Client: Which surface of the target, UniProt Q9LMT1, is this nanobody to cover?

The target sequence is: MLEKESDLTAMEKPNNKHAADSFSSEDLVSPVKKAKKSEEVSGGGEAVAAVGNREAEEDKPSFVSEEKKEFLVEADVAEDKGARHTMEDVWVVLPDASLDFPGTLRCAHFAIYDGHGGRLAAEFAKKHLHLNVLSAGLPRELLDVKVAKKAILEGFRKTDELLLQKSVSGGWQDGATAVCVWILDQKVFVANIGDAKAVLARSSTTNELGNHTEAGNPLKAIVLTREHKAIYPQERSRIQKSGGVISSNGRLQGRLEVSRAFGDRHFKKFGVSATPDIHAFELTERENFMILGCDGLWEVFGPSDAVGFVQKLLKEGLHVSTVSRRLVKEAVKERRCKDNCTAIVIVFKRV

The starting nanobody is: QVQLVESGGGLVQAGGSLRLSCAASGSIFSSYAMGWYRQAPGKQRELVAAIYSGGSTRYGDFVKGRFTISRGNAKNTVYLQMNSLSVEDTAVYYCAAEYTVEDSETGIYFTEDYWGQGTQVTVSS

The predicted pose of the binder on its target:
């Protein structure tokens, strides 16, 4: 559901698309209004394609799923320490993420883990989360959205459980936020804990209202993730019921700003959770690309601004590797991002 | 609906100063950025200044250190302090903001750009 053109060649033009998080909860308007998201209940129909192709073949065992593979997925990452001396961001780019779990469904996985208090929790998540999701039954043959969401949820739970055990034995105080994507065939699953974001760039529908339908128009930025901060109403309620204290600076026990993360062992008893928000949507001709970014990126790029920046470069014919590098370079060199900056650009390319 | 209300424009002599303000109201989820654009007759809108939620700022090249954008203590308010004004600064100045809103029917978040009605700044020579 996309409404507004963003005019990113006009960063001088209206609507500055630069967003950062310090004012996002200023008026404390809760995003949890209506309970449901109708988008995720949509199913894909690969069985229909199989039935339609039976009548005129000499049967070759090499069934080619042209109907099922209408998109190529091309992705790359870029990172920069910014002004920090250390890099606590960790990433995963797996366009083929099957590992030892073969199957007929395409499986791709992308993630950014933003470490705090060290990179140990982020490194652990990089090593274990996707494997734990696969082991929990991420579908590999027949897509089932409910089973996929269940596997992702269990993967997060198991990863945090194991990380907390390792943290006890190793004396780790580290934590990490996460923004994760799985692509199964034509369905995209986005899961997050903390304040990293996923943004989808989507074409406007043909305008039923008579505006914003020109070819070559700006893509709409859709923020697919909700931040989890201690001051957020739902998060605050859980923390306070667990005996946590949110100080005047908005931090749990005066220390932790995020309300969901892997690790952070000493804060788990105060309601810090590794339970993700999970959203799913179907890839159509309207979804052009996604940007995953740590909070450093989004401090100097609004979602619409980032989408327009990337769109311009893709229209110039640049490869996704160059696009991701230029996005991070712009954030750090021109916009003076001080924090670690990591971005993954994921392009959905029609064939 | 988010509404942006500008104030502080008017007539000023060259070399003078003005302070513009913009307040946002309405049902909003979060803001990513607020800022100012300007448009002189026959020209395209151009960025004057932006401030991000983290406090970082950007300025159009023509500003050359003369203008300062800041957030107010309360809420969704931004200010533009404009010093050393010249005739070339004569334009309509628009407040703009990028907010995340929730579609009440789908529960999906999306980003909208919002504009004020504009306030006239006229610099006399």
């Amino acid at each position: 559901m996309l409404e507004k053109e963003s005019d990113l060649t006009a960063m001088e033009k209206p609507n500055n698309k630069h967003a950062a998080d310090s004012f996002s909860s200023e008026d404390l308007v809760s995003p949890v209004k209506k309970a449901k998201k109708s988008e995720e209940v949509s199913g894909g129909g690969e069985a229909v394609a199989a039935v339609g192709n039976r009548e005129a073949e000499e049967d070759k065992p090499s069934f080619v799923s042209e109907e099922k593979k209408e998109f190529l997925v091309e992705a790359d990452v870029a990172e920069d320490k910014g002004a920090r001396h250390t890099m606590e961001d960790v990433w995963v780019v797996l366009p083929d993420a099957s590992l030892d779990f073969p199957g007929t469904l395409r499986c791709a996985h992308f993630a950014i883990y933003d470490g705090h208090g060290g990179r140990l929790a982020a490194e652990f998540a990089k090593k274990h989360l996707h494997l734990n999701v696969l082991s929990a039954g991420l579908p590999r043959e027949l897509l089932d959205v409910k089973v996929a969401k269940k596997a992702i949820l269990e993967g997060f739970r198991k990863t945090d459980e194991l990380l907390l055990q390792k943290s006890v034995s190793g004396g780790w105080q580290d934590g990490a936020t996460a923004v994760c994507v799985w692509i199964l065939d034509q369905k995209v699953f986005v899961a997050n804990i903390g304040d990293a974001k996923a943004v989808l760039a989507r074409s406007s529908t043909t305008n039923e209202l008579g505006n914003h339908t020109e070819a070559g128009n700006p893509l709409k930025a859709i923020v697919l993730t909700r931040e989890h901060k201690a001051i957020y109403p739902q998060e605050r309620s859980r923390i306070q019921k667990s005996g946590g204290v949110i100080s005047s600076n908005g931090r749990l026990q005066g220390r932790l700003e995020v309300s969901r993360a892997f690790g952070d062992r000493h804060f788990k008893k105060f309601g810090v959770s590794a339970t993700p928000d999970i959203h799913a949507f179907e890839l159509t001709e309207r979804e052009n690309f996604m940007i995953l970014g740590c909070d450093g990126l989004w401090e100097v790029f609004g979602p619409s601004d980032a989408v327009g920046f990337v769109q311009k470069l893709l229209k110039e014919g640049l490869h996704v590797s160059t696009v991701s590098r230029r996005l991070v370079k712009e954030a750090v060199k021109e916009r003076r991002c001080k924090d670690n900056c990591t971005a993954i650009v994921i392009v959905f390319k029609r064939v | 609906q988010v509404q942006l209300v500008e104030s502080g424009g008017g007539l000023v002599q060259a070399g003078g100063s003005l302070r513009l303000s913009c307040a946002a109201s309405g049902s909003i989820f979060s803001s990513y950025a607020m800022g100012w654009y300007r448009q002189a007759p026959g020209k395209q809108r151009e960025l004057v200044a932006a401030i991000y939620s983290g406090g970082s700022t950007r300025y159009g090249d023509f500003v050359k250190g003369r203008f300062t954008i800041s957030r107010g203590n309360a809420k969704n308010t931004v200010y533009l302090q404009m010093n050393s004004l010249s005739v070339e600064d004569t334009a309509v100045y628009y407040c703009a903001a990028e907010y995340t809103v929730e579609d009440s029917e789908t529960g999906i978040y999306f980003t909208e750009d919002y504009w004020g009605q504009g306030t006239q700044v006229t610099v006399s020579s």

Consultant: The surface joins the target's strand K220 to V223, nearby R202, R226 and H279, and a largely helical patch spanning D295 to D305 and R335. It mixes charged and hydrophobic side chains with backbone available for hydrogen bonds. All structures and binding effects here are predicted, with nothing measured.

Client: What do G54K in the binder's CDR2 loop and I108F, F110Y and E112Y in CDR3 do?

Consultant: Computed binding goes up sharply, making this design the incumbent, the best so far and the base for further mutations. The starting nanobody has no reliable placement. Now F108 rests against target I222, L224, H279 and F281, a mostly hydrophobic patch suited to an aromatic ring. Y110 lies on target K220 and I222 and hydrogen-bonds to R202, while Y112 grazes K220. K54 forms a salt bridge with target D295 and meets E299, though it sits near the similarly charged K229. No single mutation can take the credit.

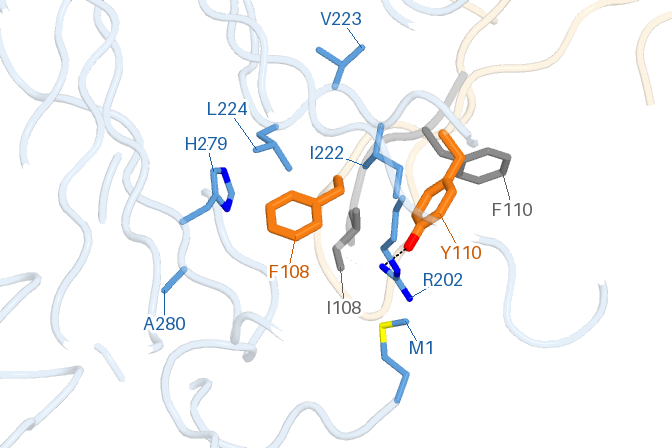
I108F and F110Y, with old side chains gray, new ones orange, and target residues including R202, I222, L224 and H279 blue. Only one of the repeated predictions is pictured each time, with dashes for its possible hydrogen bonds; the text counts only contacts that most of the models share.

Client: What about K54G with Y99V?

Consultant: That design ranks lower. Glycine gives up the bridge to target D295 and only brushes S25 and E26. Binder Y99 has no lasting contact, whereas V99 meets target T9 and A10. The binder shifts toward these N-terminal residues, and its Y109 loses packing against target V223. The new contacts apparently fail to compensate.

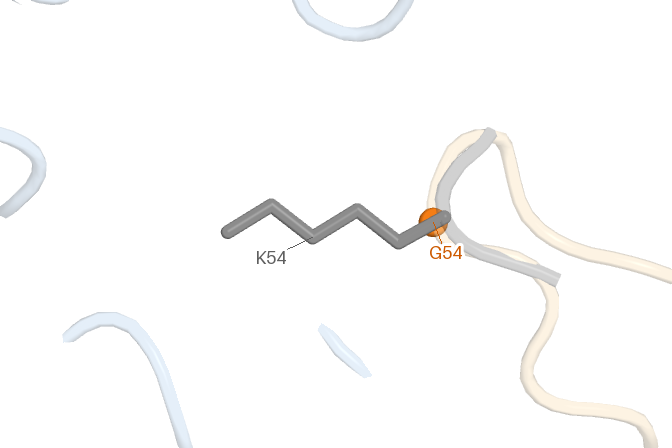
K54G, with the old binder overlaid on the new pose and no target residue close enough to draw.

Client: And K54G with E102Q?

Consultant: Computed binding falls steeply. G54 trades the salt bridge for backbone hydrogen bonds with target E26 and D27, while position 102 makes no stable contact either way. Binder Y52 comes off target F301, and binder F108 off target F281. The lysine may help hold the incumbent's pose, although K54G is not tested alone.

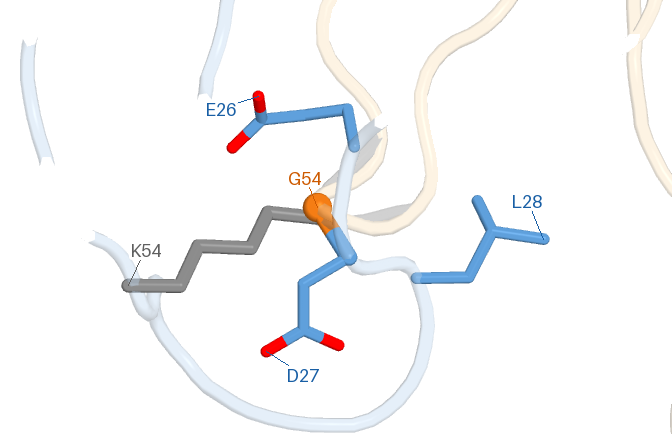
K54G near target E26, D27 and L28, with the old binder overlaid on the new pose.

Client: How do S56N, E105M and F108N fare?

Consultant: They score far below the incumbent, with no dependable pose. Beforehand, S56 only skims target E299 and E105 has no steady partner, but F108 covers the hydrophobic patch. Replacing that ring with a small polar amide is the likeliest cause.

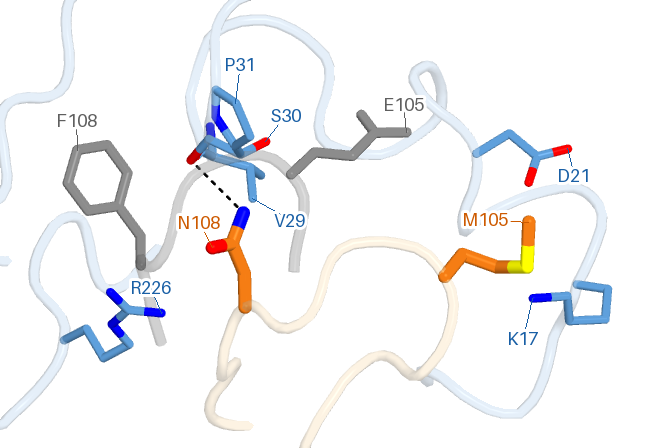
F108N and E105M with target K17, D21, V29 and R226, the old binder overlaid on the new pose.

Client: Suppose we combine S31R in CDR1 with Y112E and D113Y?

Consultant: The design is predicted to bind more weakly. Position 31, previously free, just reaches target E3. Position 112 moves its glancing contact from target K220 to S304, and Y113 sits more fully on that serine than the aspartate does. However, binder Y32, F108 and Y109 lose packing on target K197, F281 and V223 respectively, which may outweigh the gain.

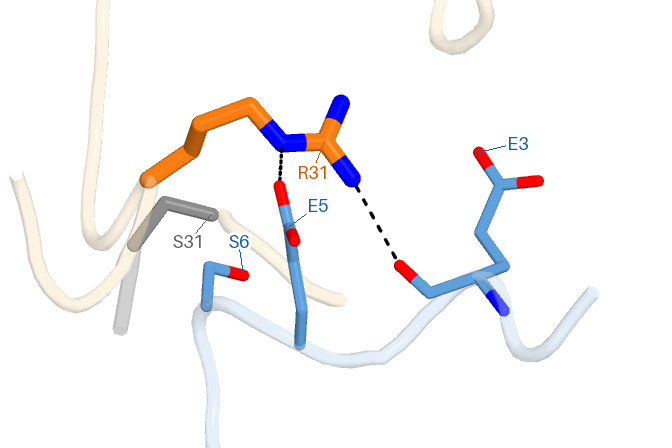
S31R beside target E3, E5 and S6.

Client: What happens with A50K, K54G and Y112T?

Consultant: Computed binding is essentially unchanged, so the incumbent stays. In a different pose, K50 bridges to target D27 and leans on F23, contacts alanine lacks. G54 bonds backbone to backbone with target E299, and position 112 loses its light contact. So K54 is dispensable here, perhaps because the new contacts replace it.

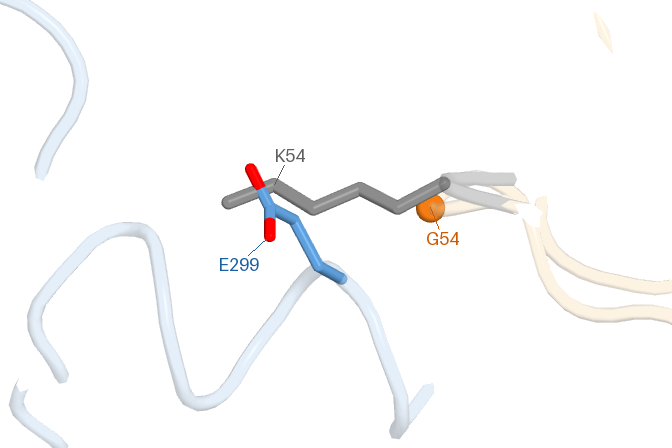
K54G beside target E299, with the old binder overlaid on the new pose.

Client: And Y99V, T100E, Y109T, Y112E and D113Y, all in CDR3?

Consultant: This design ranks higher and becomes the incumbent. T109 loses tyrosine's packing on target V223 and R226 but keeps the backbone hydrogen bond to V223. V99 and E100 have no stable partners, while E112 and Y113 lightly touch target S304. As the pose shifts, a few contacts go, but salt bridges appear from binder D103 to target K220 and from binder E105 to target R202 and R286. The benefit plausibly comes from bringing existing acids up to these basic residues.

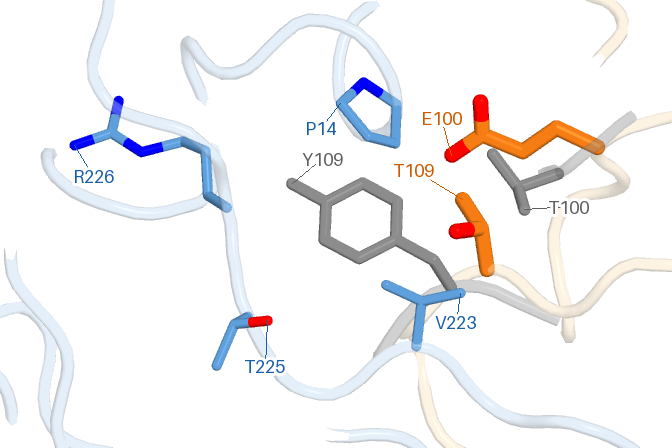
Y109T and T100E near target V223, T225 and R226.

Client: From there, what do I28T, A33V and T109Y give?

Consultant: A large drop in computed binding, and the binder can no longer be placed reliably. Neither I28 nor A33 has a steady target contact in the incumbent, and tyrosine at 109 supports the backbone bond to target V223 earlier. The contacts leave this loss unexplained.

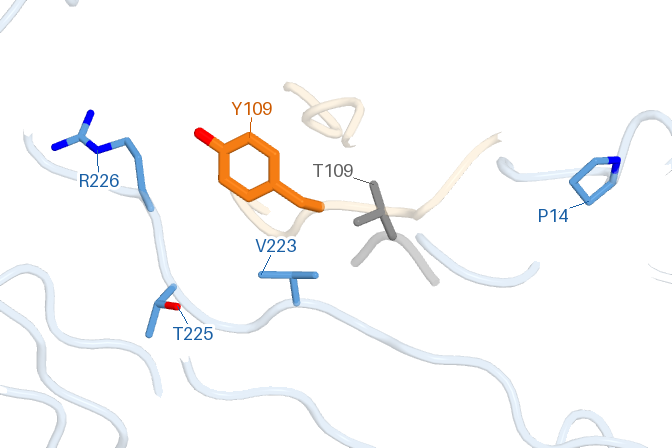
T109Y near target P14, V223, T225 and R226.

Client: What if T109Y comes with V101T and T106M?

Consultant: The set is predicted to be harmless, but brings no gain and is not kept. The pose differs, yet Y109 retains the backbone bond to target V223. M106 lies against target R202 and F281, where the shorter threonine only grazes R202 and I222. Position 101 remains unengaged.

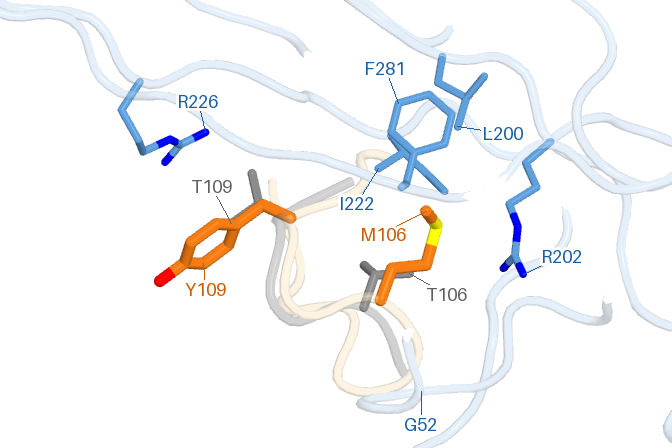
T109Y and T106M near target R202, I222, R226 and F281, with the old binder overlaid on the new pose.

Client: And T109Y with I28T and S31D?

Consultant: It ranks about level with the incumbent, which stays. Positions 28 and 31 hold no target contact before or after, and 109 keeps its backbone bond. Binder E98 gains a hydrogen bond to target S304 as binder S56 loses one to target E299. Since I28T and T109Y are tolerated together here, A33V is the suspect in the earlier collapse, possibly through crowding within the nanobody.

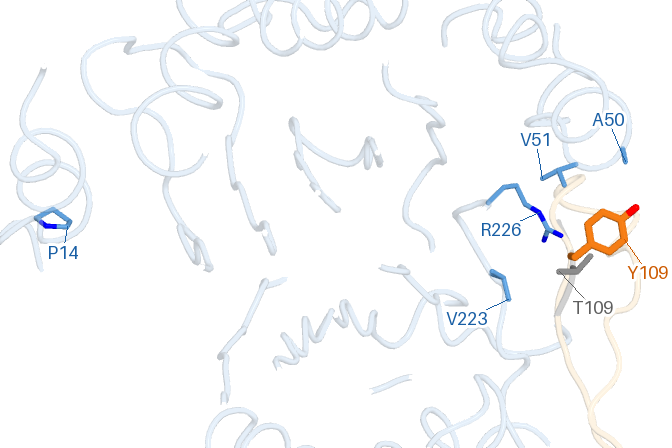
T109Y with target P14, V223 and R226.

Client: How about A50V, V101T and T109W?

Consultant: That design is predicted to bind more tightly and is the new incumbent. W109 keeps the backbone bond to target V223 and adds packing on R226; a broad indole ring suits an arginine side chain. With the shifted pose, binder E100 bridges to that same arginine, and binder E98 hydrogen-bonds to target S304. Positions 50 and 101 still lack steady contacts, so tryptophan is the plausible contributor, though it is not isolated.

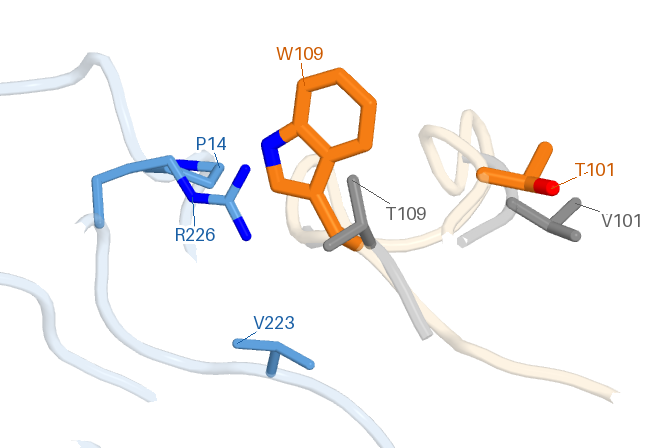
T109W and V101T with target P14, V223 and R226.

Client: What do I28T and V50A do?

Consultant: Computed binding goes down. Neither position engages the target in either form, but the binder moves and its S56 loses the hydrogen bond to the backbone of target E299. Any effect seems indirect, and that bond also disappears earlier without a net cost.

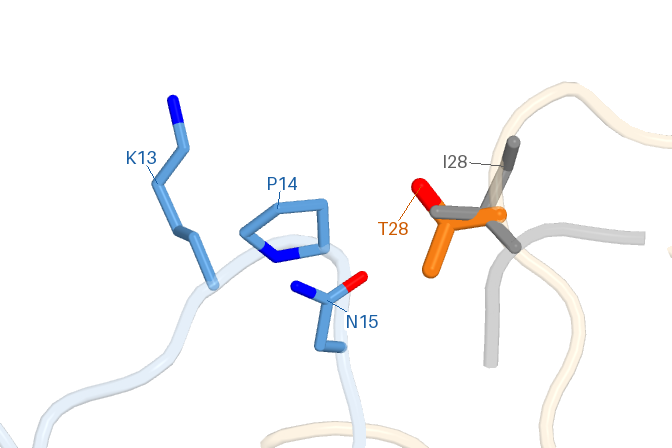
I28T near target K13, P14 and N15, with the old binder overlaid on the new pose.

Client: What of Y52S and E105Y?

Consultant: The pair is predicted to be very harmful, leaving no trustworthy pose. In the incumbent, Y52 lies across target E299, V300 and F301 and hydrogen-bonds to the V300 backbone and R335. Serine is probably too short to do the same. Tyrosine at 105 lacks the charge for bridging to target R202 and R286. Either loss, or both, could be responsible.

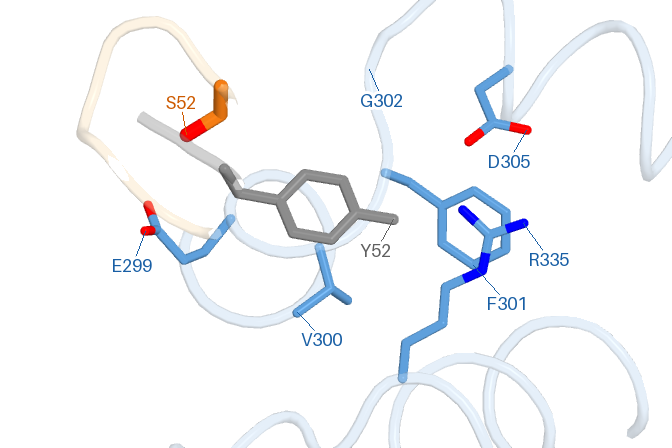
Y52S among target E299, V300, F301 and R335.

Client: And V50A, S104E and W109Y?

Consultant: They score slightly below the incumbent. Y109 preserves the backbone bond to target V223 but loses tryptophan's packing on R226. Positions 50 and 104 have no lasting contacts either way, which points to the smaller ring.

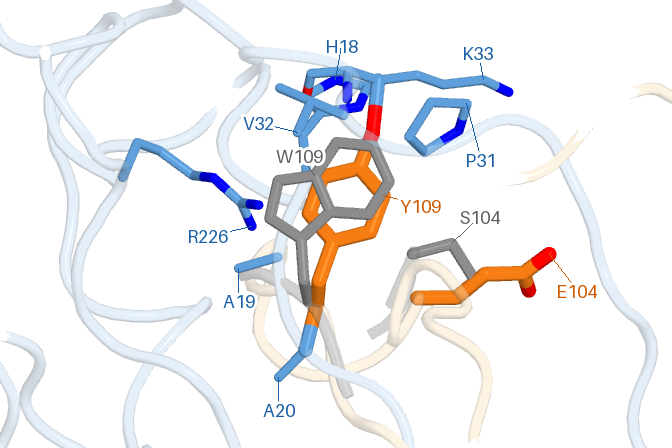
W109Y and S104E with target H18, P31, K33 and R226, the old binder overlaid on the new pose.

Client: What about just V50A and S104E?

Consultant: Computed binding holds about steady, and the incumbent remains. Neither position gains a partner, while W109 adds packing on target V223. This design differs from the previous one only at 109, supporting a small predicted advantage for tryptophan over tyrosine. It also suggests that I28T, more than V50A, lies behind that pair's loss, although I28T is tolerated in another setting.

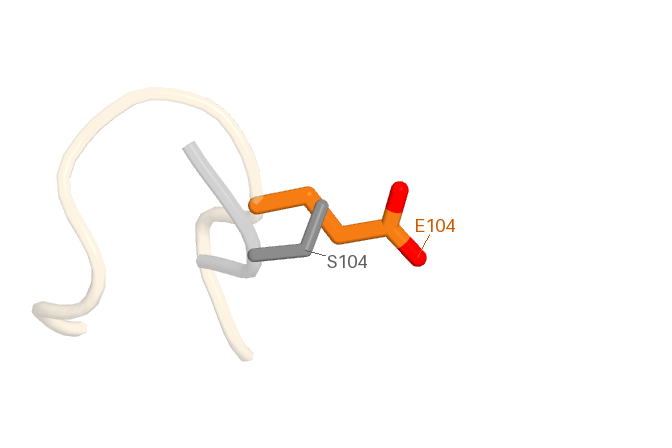
S104E, with no target residue near enough to draw.

Client: Which design is best overall?

Consultant: The one that introduces A50V, V101T and T109W. It ranks far above the start and has a confidently predicted interface. Relative to the starting nanobody, it carries A50V, G54K, Y99V, T100E, V101T, I108F, Y109W, F110Y and D113Y.

Its sequence is: QVQLVESGGGLVQAGGSLRLSCAASGSIFSSYAMGWYRQAPGKQRELVAVIYSKGSTRYGDFVKGRFTISRGNAKNTVYLQMNSLSVEDTAVYYCAAEVETEDSETGFWYTEYYWGQGTQVTVSS

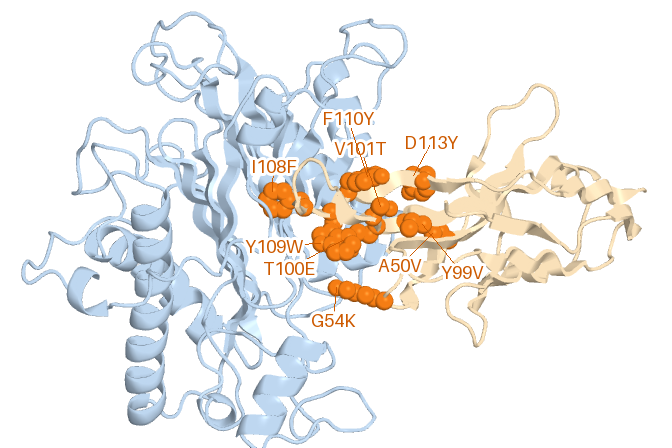
The final complex, with the target pale blue, the binder pale orange and side chains that differ from the start as orange spheres.

Client: So what does this target want from a binder?

Consultant: The predictions favor a CDR3 that runs along the target's strand, with binder 109 and 111 making backbone bonds to target V223 and A221. Aromatic side chains suit this stretch: F108 on target I222, L224 and H279, W109 on target R226, and Y110 on target K220 and I222. Around them, acids at binder 100, 103 and 105 pair with target R226, K220, and R202 plus R286, respectively.

On the helical side, they favor binder Y52 across target E299 to F301, with binder E98 and T111 hydrogen-bonding to target S304. The case for binder K54 is less firm, since its early salt bridge is absent from the final interface.

They argue against small polar residues at binder 52 or 108, removing the final design's charge at 105, and valine at 33, though each warning comes from mutations made in combination. New contacts with the target's N-terminal region bring no predicted gain in these designs.